Biochemist: Which surface does the binder cover? The target is a MaoC-like domain-containing protein from Alphaproteobacteria.

Its sequence is: MAQVELWNGTYEELPLGAREESSHLIDGPAIDAFAHAIKSYNPVHMDGDWARANTHFPDRIAHGVMTTALMSQPLVQFCERFKIRTALLSSSSKYIRPVIAGDTITTVIHLKEKIDDRKRIRFEVECKNQRGEVVMLGELLEQTL

The starting binder is: SDEIERKIIDEEIDKFVDKGLLSEKTANEFKEIFKKTKDVAVLFQAMFDYADKKLKKNPNDEKHQKLMEGVKKFKDDFLMPN

In silico complex, binder last:
């Protein structure tokens, strides 16, 4: 049998303000892979010539929900650091600026709130591009298990 | 999150003042519209209507032509097409 690590971290141990960060290059191949995964092929995402002709964008843009998906890696990093199992209860996203093909997006989460009633945790989330501009503001609500 | 978004929108409106395309008084009126409505589409429409009105009175006004160009760019950025 393969050896399996047990995760037994506790809600009580989780420090308010704990922060995780990850970065992703959102290039053409990354946008294509996401489009194929969700079967969403609008020309503003798929065709740079179309985007340049029909918008002020210099190239095609990522799907807005692709930036929401970027919250997943820093959340996994948090859970791995503290060995805590959690379930996603809800998330929210405000899409502030476009992600242009070729942008590098840095996603930061921090543990903003611990909710003792059911031992839930709330994160605030911010995505910024390589120019320091905010592209997405979000929240995660997680149930500790 | 609402406070961060409002700061971002206020800064974008201020760029029009920095470029000489809006007075501070007019920029503050737009900031109040977003503060009250929390709606980027309502803000965009107000900015568009202002620029459009100026251009209907004087179509060759280069300042307001540049303002309208900036308002259309603002629309693309903050009301991103699907």
């Amino acid at each position: 049998m393969a050896q399996v690590e047990l995760w037994n971290g506790t809600y009580e141990e989780l420090p308010l303000g704990a922060r995780e960060e990850s970065s992703h290059l959102i290039d053409g191949p990354a946008i294509d892979a996401f489009a194929h995964a969700i079967k969403s092929y609008n020309p503003v995402h798929m065709d740079g010539d179309w985007a340049r002709a029909n918008t002020h964008f210099p190239d095609r843009i990522a799907h807005g929900v692709m930036t929401t998906a970027l919250m997943s890696q820093p959340l996994v990093q948090f859970c791995e650091r503290f060995k805590i199992r959690t379930a996603l209860l809800s998330s929210s996203s405000k899409y502030i600026r476009p992600v242009i093909a070729g942008d590098t997006i840095t996603t930061v989460i921090h543990l903003k709130e611990k909710i003792d009633d059911r031992k839930r945790i709330r994160f605030e989330v911010e995505c910024k591009n390589q120019r320091g501009e905010v592209v997405m503001l979000g929240e995660l609500l997680e149930q500790t298990l | 999150s609402d406070e961060i978004e409002r700061k971002i929108i206020d800064e974008e409106i201020d760029k029009f003042v920095d470029k000489g395309l809006l007075s501070e008084k007019t920029a503050n009126e737009f900031k109040e519209i977003f503060k009250k409505t929390k709606d980027v589409a309502v803000l965009f429409q107000a900015m568009f209507d202002y620029a459009d009105k100026k251009l209907k009175k004087n179509p060759n006004d280069e300042k307001h032509q540049k303002l309208m160009e900036g308002v259309k760019k603002f629309k693309d950025d903050f009301l991103m097409p699907n």

Structural biologist: It covers a strand and loop running from target K94 to P98, nearby V134 and L137, and a neighbouring patch around T55, H56 and F57. All structures and binding outcomes here are computed predictions, and none has been measured.

Biochemist: The first round changes the binder's D to Y at position 76 and N to L at position 82. What do the original residues touch?

Structural biologist: D76, in the fourth helix, lies against target T55, H56 and F57 and hydrogen-bonds to H56, including its backbone. N82, at the tail's tip, grazes target N42, V44 and H45. The pair is expected to hurt, so we keep the starting design. No reliable pose emerges, though a bulky tyrosine may disrupt the aspartate's hydrogen bonds.

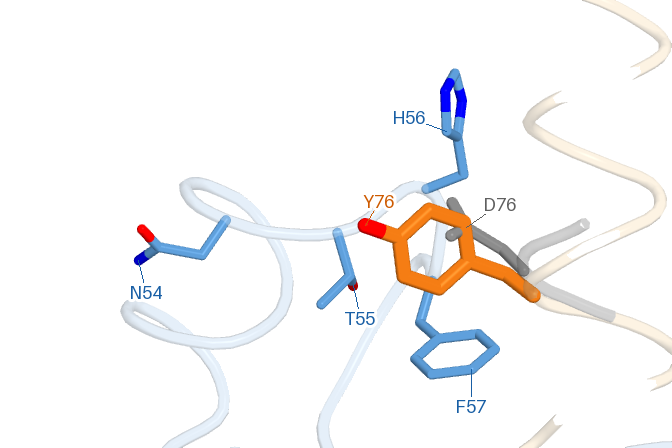
D to Y at position 76 beside target N54, T55, H56 and F57, with the old side chain gray, the new one orange and target residues blue. These views use one predicted model apiece and draw its polar contacts as dashes; only those that persist from model to model count as bonds in the text.

Biochemist: What about D to S at position 77 with P to V at position 81?

Structural biologist: D77 only brushes target F57 and I96 to P98, while P81, in the tail, rests on F57. These mutations are expected to hurt badly and are dropped. The binder's placement becomes uncertain, so neither can be singled out.

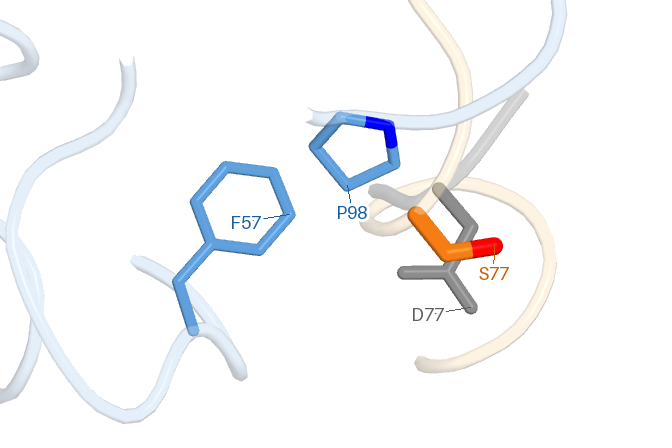
D to S at position 77 near target F57 and P98, with the variant laid onto the earlier design's pose.

Biochemist: And K to E at position 25, plus K to I at position 63?

Structural biologist: These lysines, in the second and fourth helices, have no lasting contact with the target. Predicted binding hardly moves, and the starting design stays. The replacements make no steady contact either, which probably explains it.

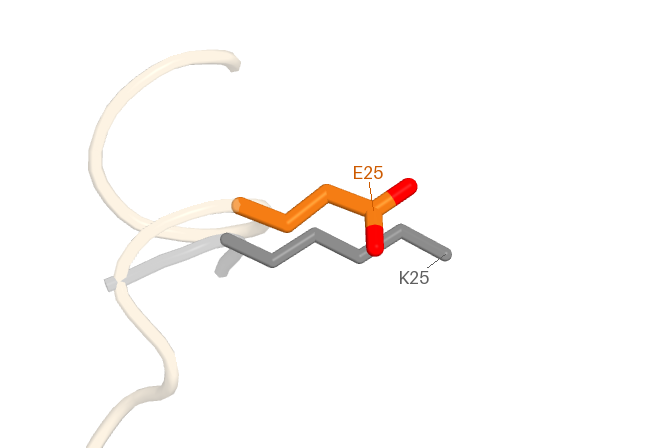
K to E at position 25, with no target residue close enough to draw.

Biochemist: Next is F to W at position 78 and N to D at position 82.

Structural biologist: F78, in the fourth helix, leans on target I96 and R97, and N82 skims N42, V44 and H45. We expect this to hurt a great deal, so it is set aside. Without a dependable pose, I cannot say whether the larger ring or the added charge is responsible.

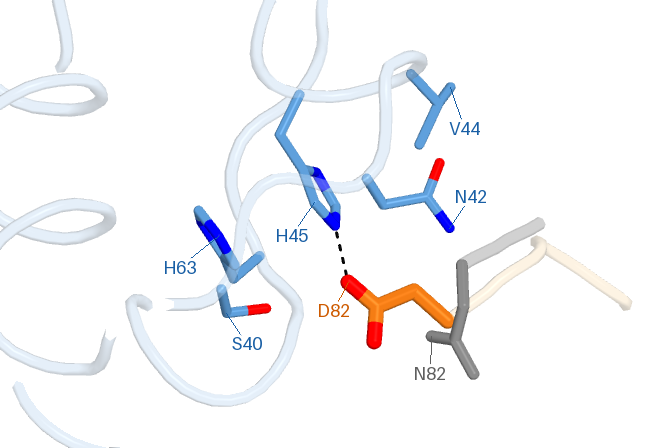
N to D at position 82 near target S40, N42, V44, H45 and H63.

Biochemist: How about F to H at position 78 with M to I at position 80?

Structural biologist: F78 covers target I96 and R97, and M80, in the tail, nestles against Y95, R97 and P98. Together the mutations are expected to help greatly, making this the best design so far. H78 hydrogen-bonds to the backbone of target I96, I80 keeps the methionine's partners, and binder P81 now also reaches target V44. Histidine may satisfy an exposed backbone group while branched isoleucine steadies the tail, but the credit is shared.

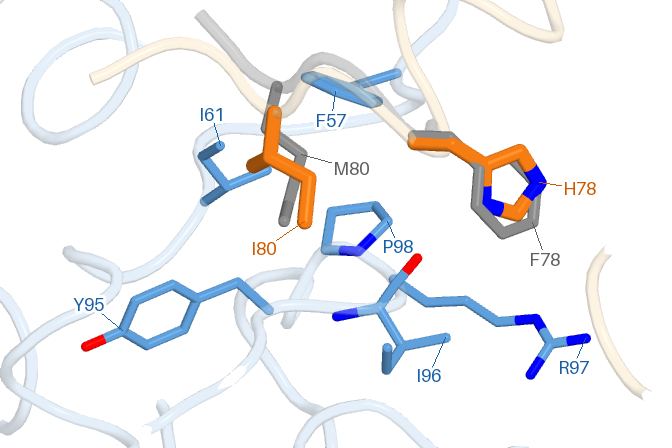
M to I at position 80 and F to H at position 78 among target F57, I61, Y95, I96, R97 and P98.

Biochemist: From there, what of F to V at position 44 and P to M at position 81?

Structural biologist: The binder's F44, in its third helix, has no steady target contact. P81 sits on target V44 and F57. This round is expected to help, and both mutations join the best design so far. M81 lies against target V44 and W50, suggesting that its long, flexible side chain reaches a hydrophobic patch better than proline does. The binder's new valine stays off the interface, though an indirect effect is possible.

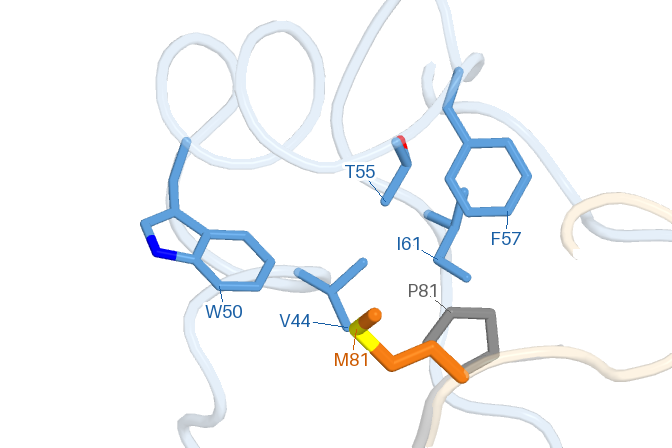
P to M at position 81 with target V44, W50, T55, F57 and I61.

Biochemist: Then D to E at position 52 and H to F at position 78?

Structural biologist: D52, in the third helix, has no regular partner on the target, while H78 bonds to the I96 backbone. The combination is expected to hurt and is not kept. E52 makes no steady contact, and F78 returns to covering target I96 and R97. Its ring cannot supply the hydrogen bond, which is the likelier cause.

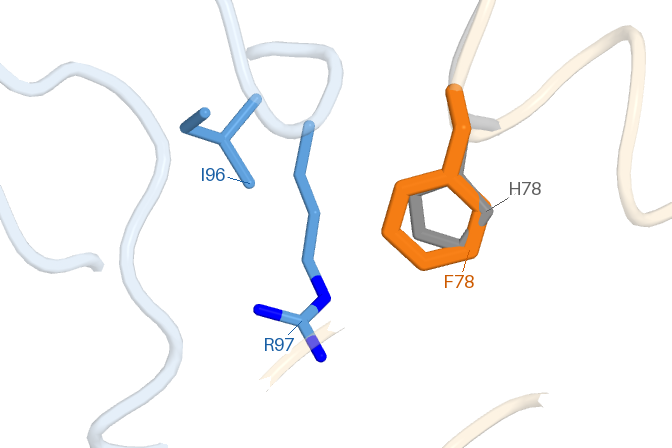
H to F at position 78 beside target I96 and R97.

Biochemist: What happens with D to K at position 49 and Q to I at position 65?

Structural biologist: Neither residue, in the third and fourth helices respectively, holds on to the target. The expected effect is neutral, leaving the best design so far unchanged. Both replacements also lack steady contacts, so the target probably senses little of either.

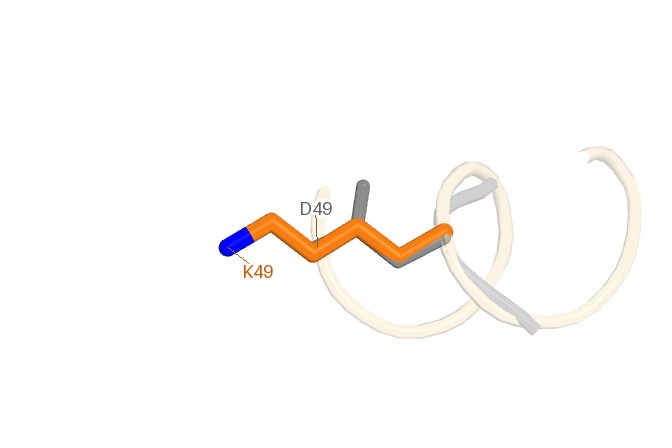
D to K at position 49, with no target residue within drawing range.

Biochemist: Take S to A at position 1 and N to L at position 82.

Structural biologist: S1 brushes target K94 and L137, and N82 by now makes a backbone hydrogen bond with target N42. These are expected to hurt severely, and both are discarded. A1 still grazes L137, while L82 makes its backbone bond with H45 instead. Leucine may reposition the tip of the tail, but such modest contact changes don't fully explain the loss.

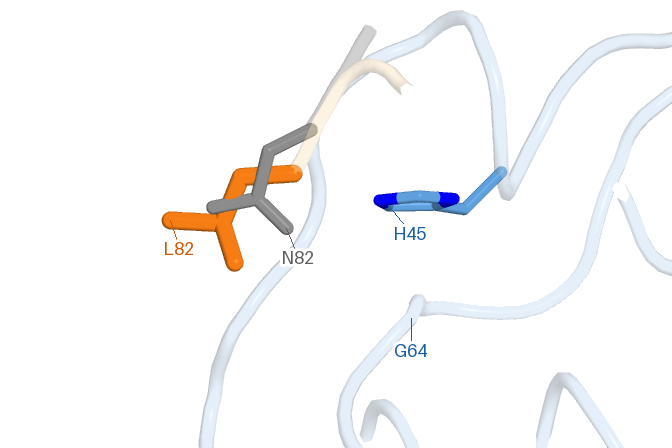
N to L at position 82 near target H45 and G64.

Biochemist: And D to E at position 77 with I to D at position 80?

Structural biologist: D77 lightly touches target F57 and I96 to P98, while I80 is seated on Y95, R97 and P98. Expect this to hurt considerably, so we keep neither. E77 behaves much like D77, but D80 leaves its seat and merely skims F57 and I61. Binder M81 moves into the vacancy, abandoning target V44 and W50. That seat apparently prefers a hydrophobic group to a carboxylate, despite the nearby arginine.

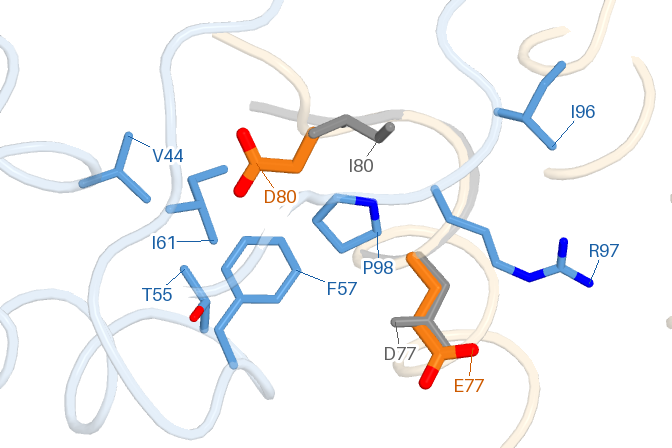
I to D at position 80 and D to E at position 77 with target V44, T55, F57, I61, I96, R97 and P98.

Biochemist: What about E to K at position 69 and D to N at position 76?

Structural biologist: E69, in the fourth helix, just reaches target H56. D76 hydrogen-bonds to H56, including its backbone, and rests on T55 and F57. The mutations are expected to hurt and are left behind. N76 keeps the backbone bond and lies against H56 and F57, but loses the other bond. K69 has no steady contact, binder K73 slips off H56, and M81 picks up T55. The histidine may favor a negative partner, and both mutations remove one.

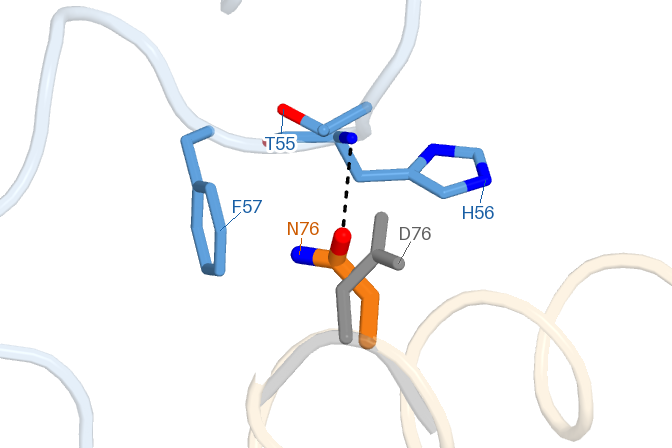
D to N at position 76 beside target T55, H56 and F57.

Biochemist: How do I to E at position 4 and H to A at position 64 fare?

Structural biologist: I4, in the first helix, leans on target L137, while H64, in the fourth, lacks a steady contact. They are expected neither to help nor to hurt appreciably, and are not adopted. A64 stays off the interface. E4 still meets L137, although it approaches the like charges of target E124 and E126. Perhaps solvent softens that repulsion.

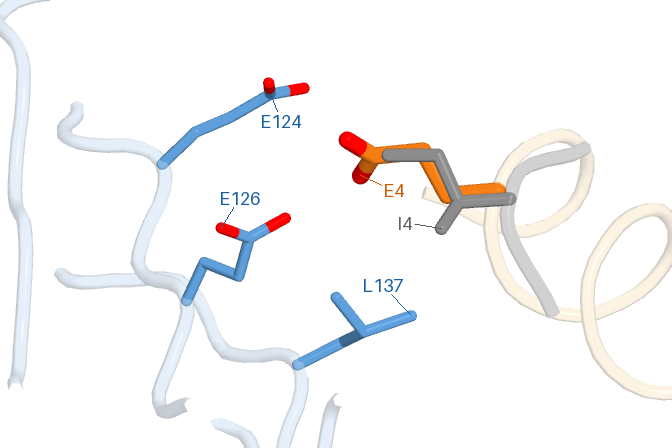
I to E at position 4 near target E124, E126 and L137.

Biochemist: Now E to L at position 12 and H to Q at position 78.

Structural biologist: E12, in the first helix, forms a salt bridge with target R97, and H78 bonds to the I96 backbone. This pairing is expected to hurt markedly, so it goes no further. Q78 preserves the hydrogen bond, but L12 only grazes R97. New packing of binder E5 on target K94, and binder D77 on P98, does not compensate. The lost salt bridge is a plausible cause, though histidine's ring may matter too.

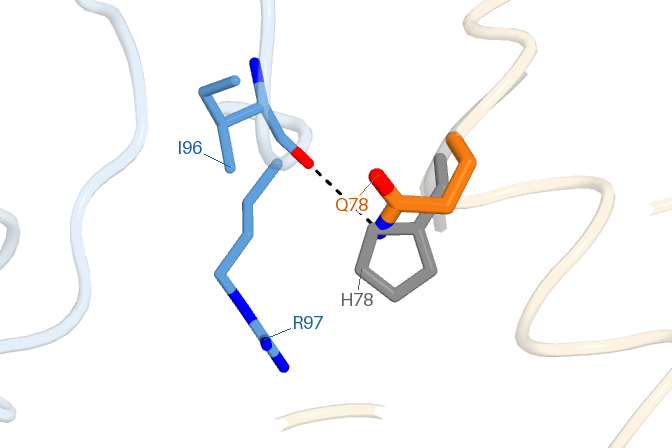
H to Q at position 78 beside target I96 and R97.

Biochemist: What of H to F at position 78 with M to P at position 81?

Structural biologist: H78 has its bond to target I96, and M81 lies on target V44 and W50. Restoring the starting residues is expected to hurt heavily, so the best design so far stands. F78 covers I96 and R97, P81 falls back to F57, and binder E5 gains packing on K94. Losing both the hydrogen bond and the hydrophobic patch probably accounts for it.

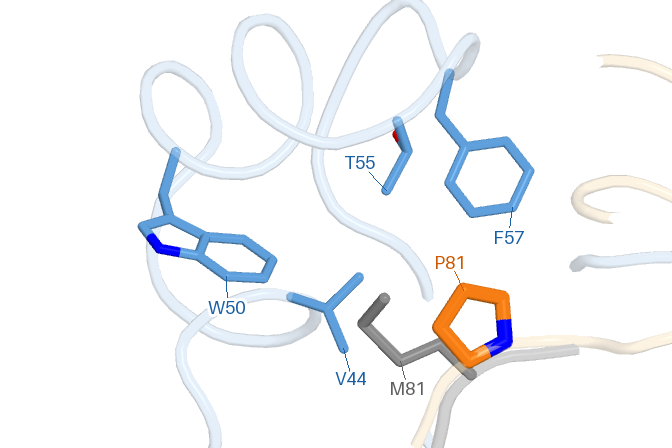
M to P at position 81 with target V44, W50, T55 and F57.

Biochemist: And E to L at position 12 with M to R at position 81?

Structural biologist: E12 pairs with target R97, and M81 covers target V44 and W50. Again the mutations are expected to hurt substantially, and neither is retained. L12 hardly reaches R97, whose positive charge now lies near binder K15. R81 finds no stable partner, presumably because a charged group suits that patch poorly. Binder I8 also loses target I96, and D76 loses T55.

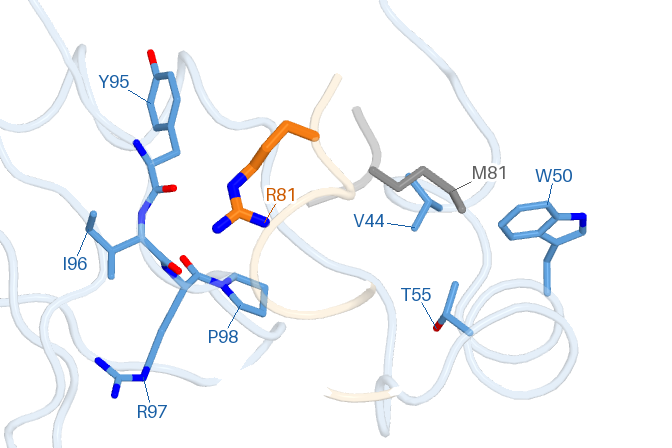
M to R at position 81 with target V44, W50, T55, Y95, I96, R97 and P98.

Biochemist: How about I to T at position 80 and M to V at position 81?

Structural biologist: I80 sits on target Y95, R97 and P98, and M81 on V44 and W50. The change is expected to hurt sharply and is rejected. T80 only brushes target I61, and V81 only G64. These smaller side chains seem unable to hold the tail in either site.

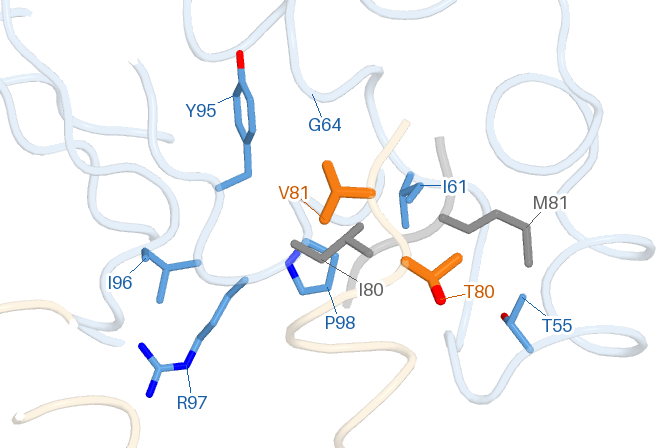
M to V at position 81 and I to T at position 80 with target T55, I61, G64, Y95, I96, R97 and P98.

Biochemist: Which design comes out best overall?

Structural biologist: The one from round six, carrying V44, H78, I80 and M81. It is predicted to bind far better than the start, with a confidently modelled interface.

Its sequence is: SDEIERKIIDEEIDKFVDKGLLSEKTANEFKEIFKKTKDVAVLVQAMFDYADKKLKKNPNDEKHQKLMEGVKKFKDDHLIMN

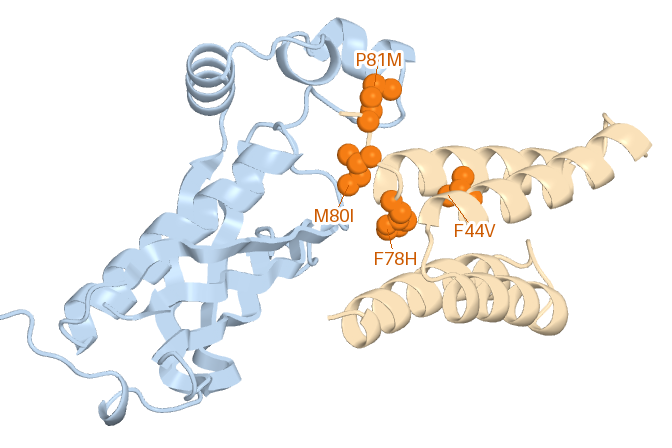
The whole final complex, with the target pale blue, the binder pale orange and side chains that differ from the start as orange spheres.

Biochemist: So what does this target want from a binder?

Structural biologist: The predictions favor a tail with two hydrophobic anchors: isoleucine at 80 against target Y95, R97 and P98, and methionine at 81 against target V44 and W50. Around them, they favor aspartate at 76 for target H56, histidine at 78 for the I96 backbone, and asparagine at 82 beside N42. In the first helix, E12 pairs with target R97, D2 and E5 pair with K94, and I8 covers I96 and V134, although positions 2, 5 and 8 are never varied. Position 4 appears tolerant.

Mutations come in pairs, so individual effects are inferred. Still, the predictions argue against charged or small residues at 80 and 81, phenylalanine or tryptophan at 78, replacing D76 or N82, and giving up the salt bridge to target R97.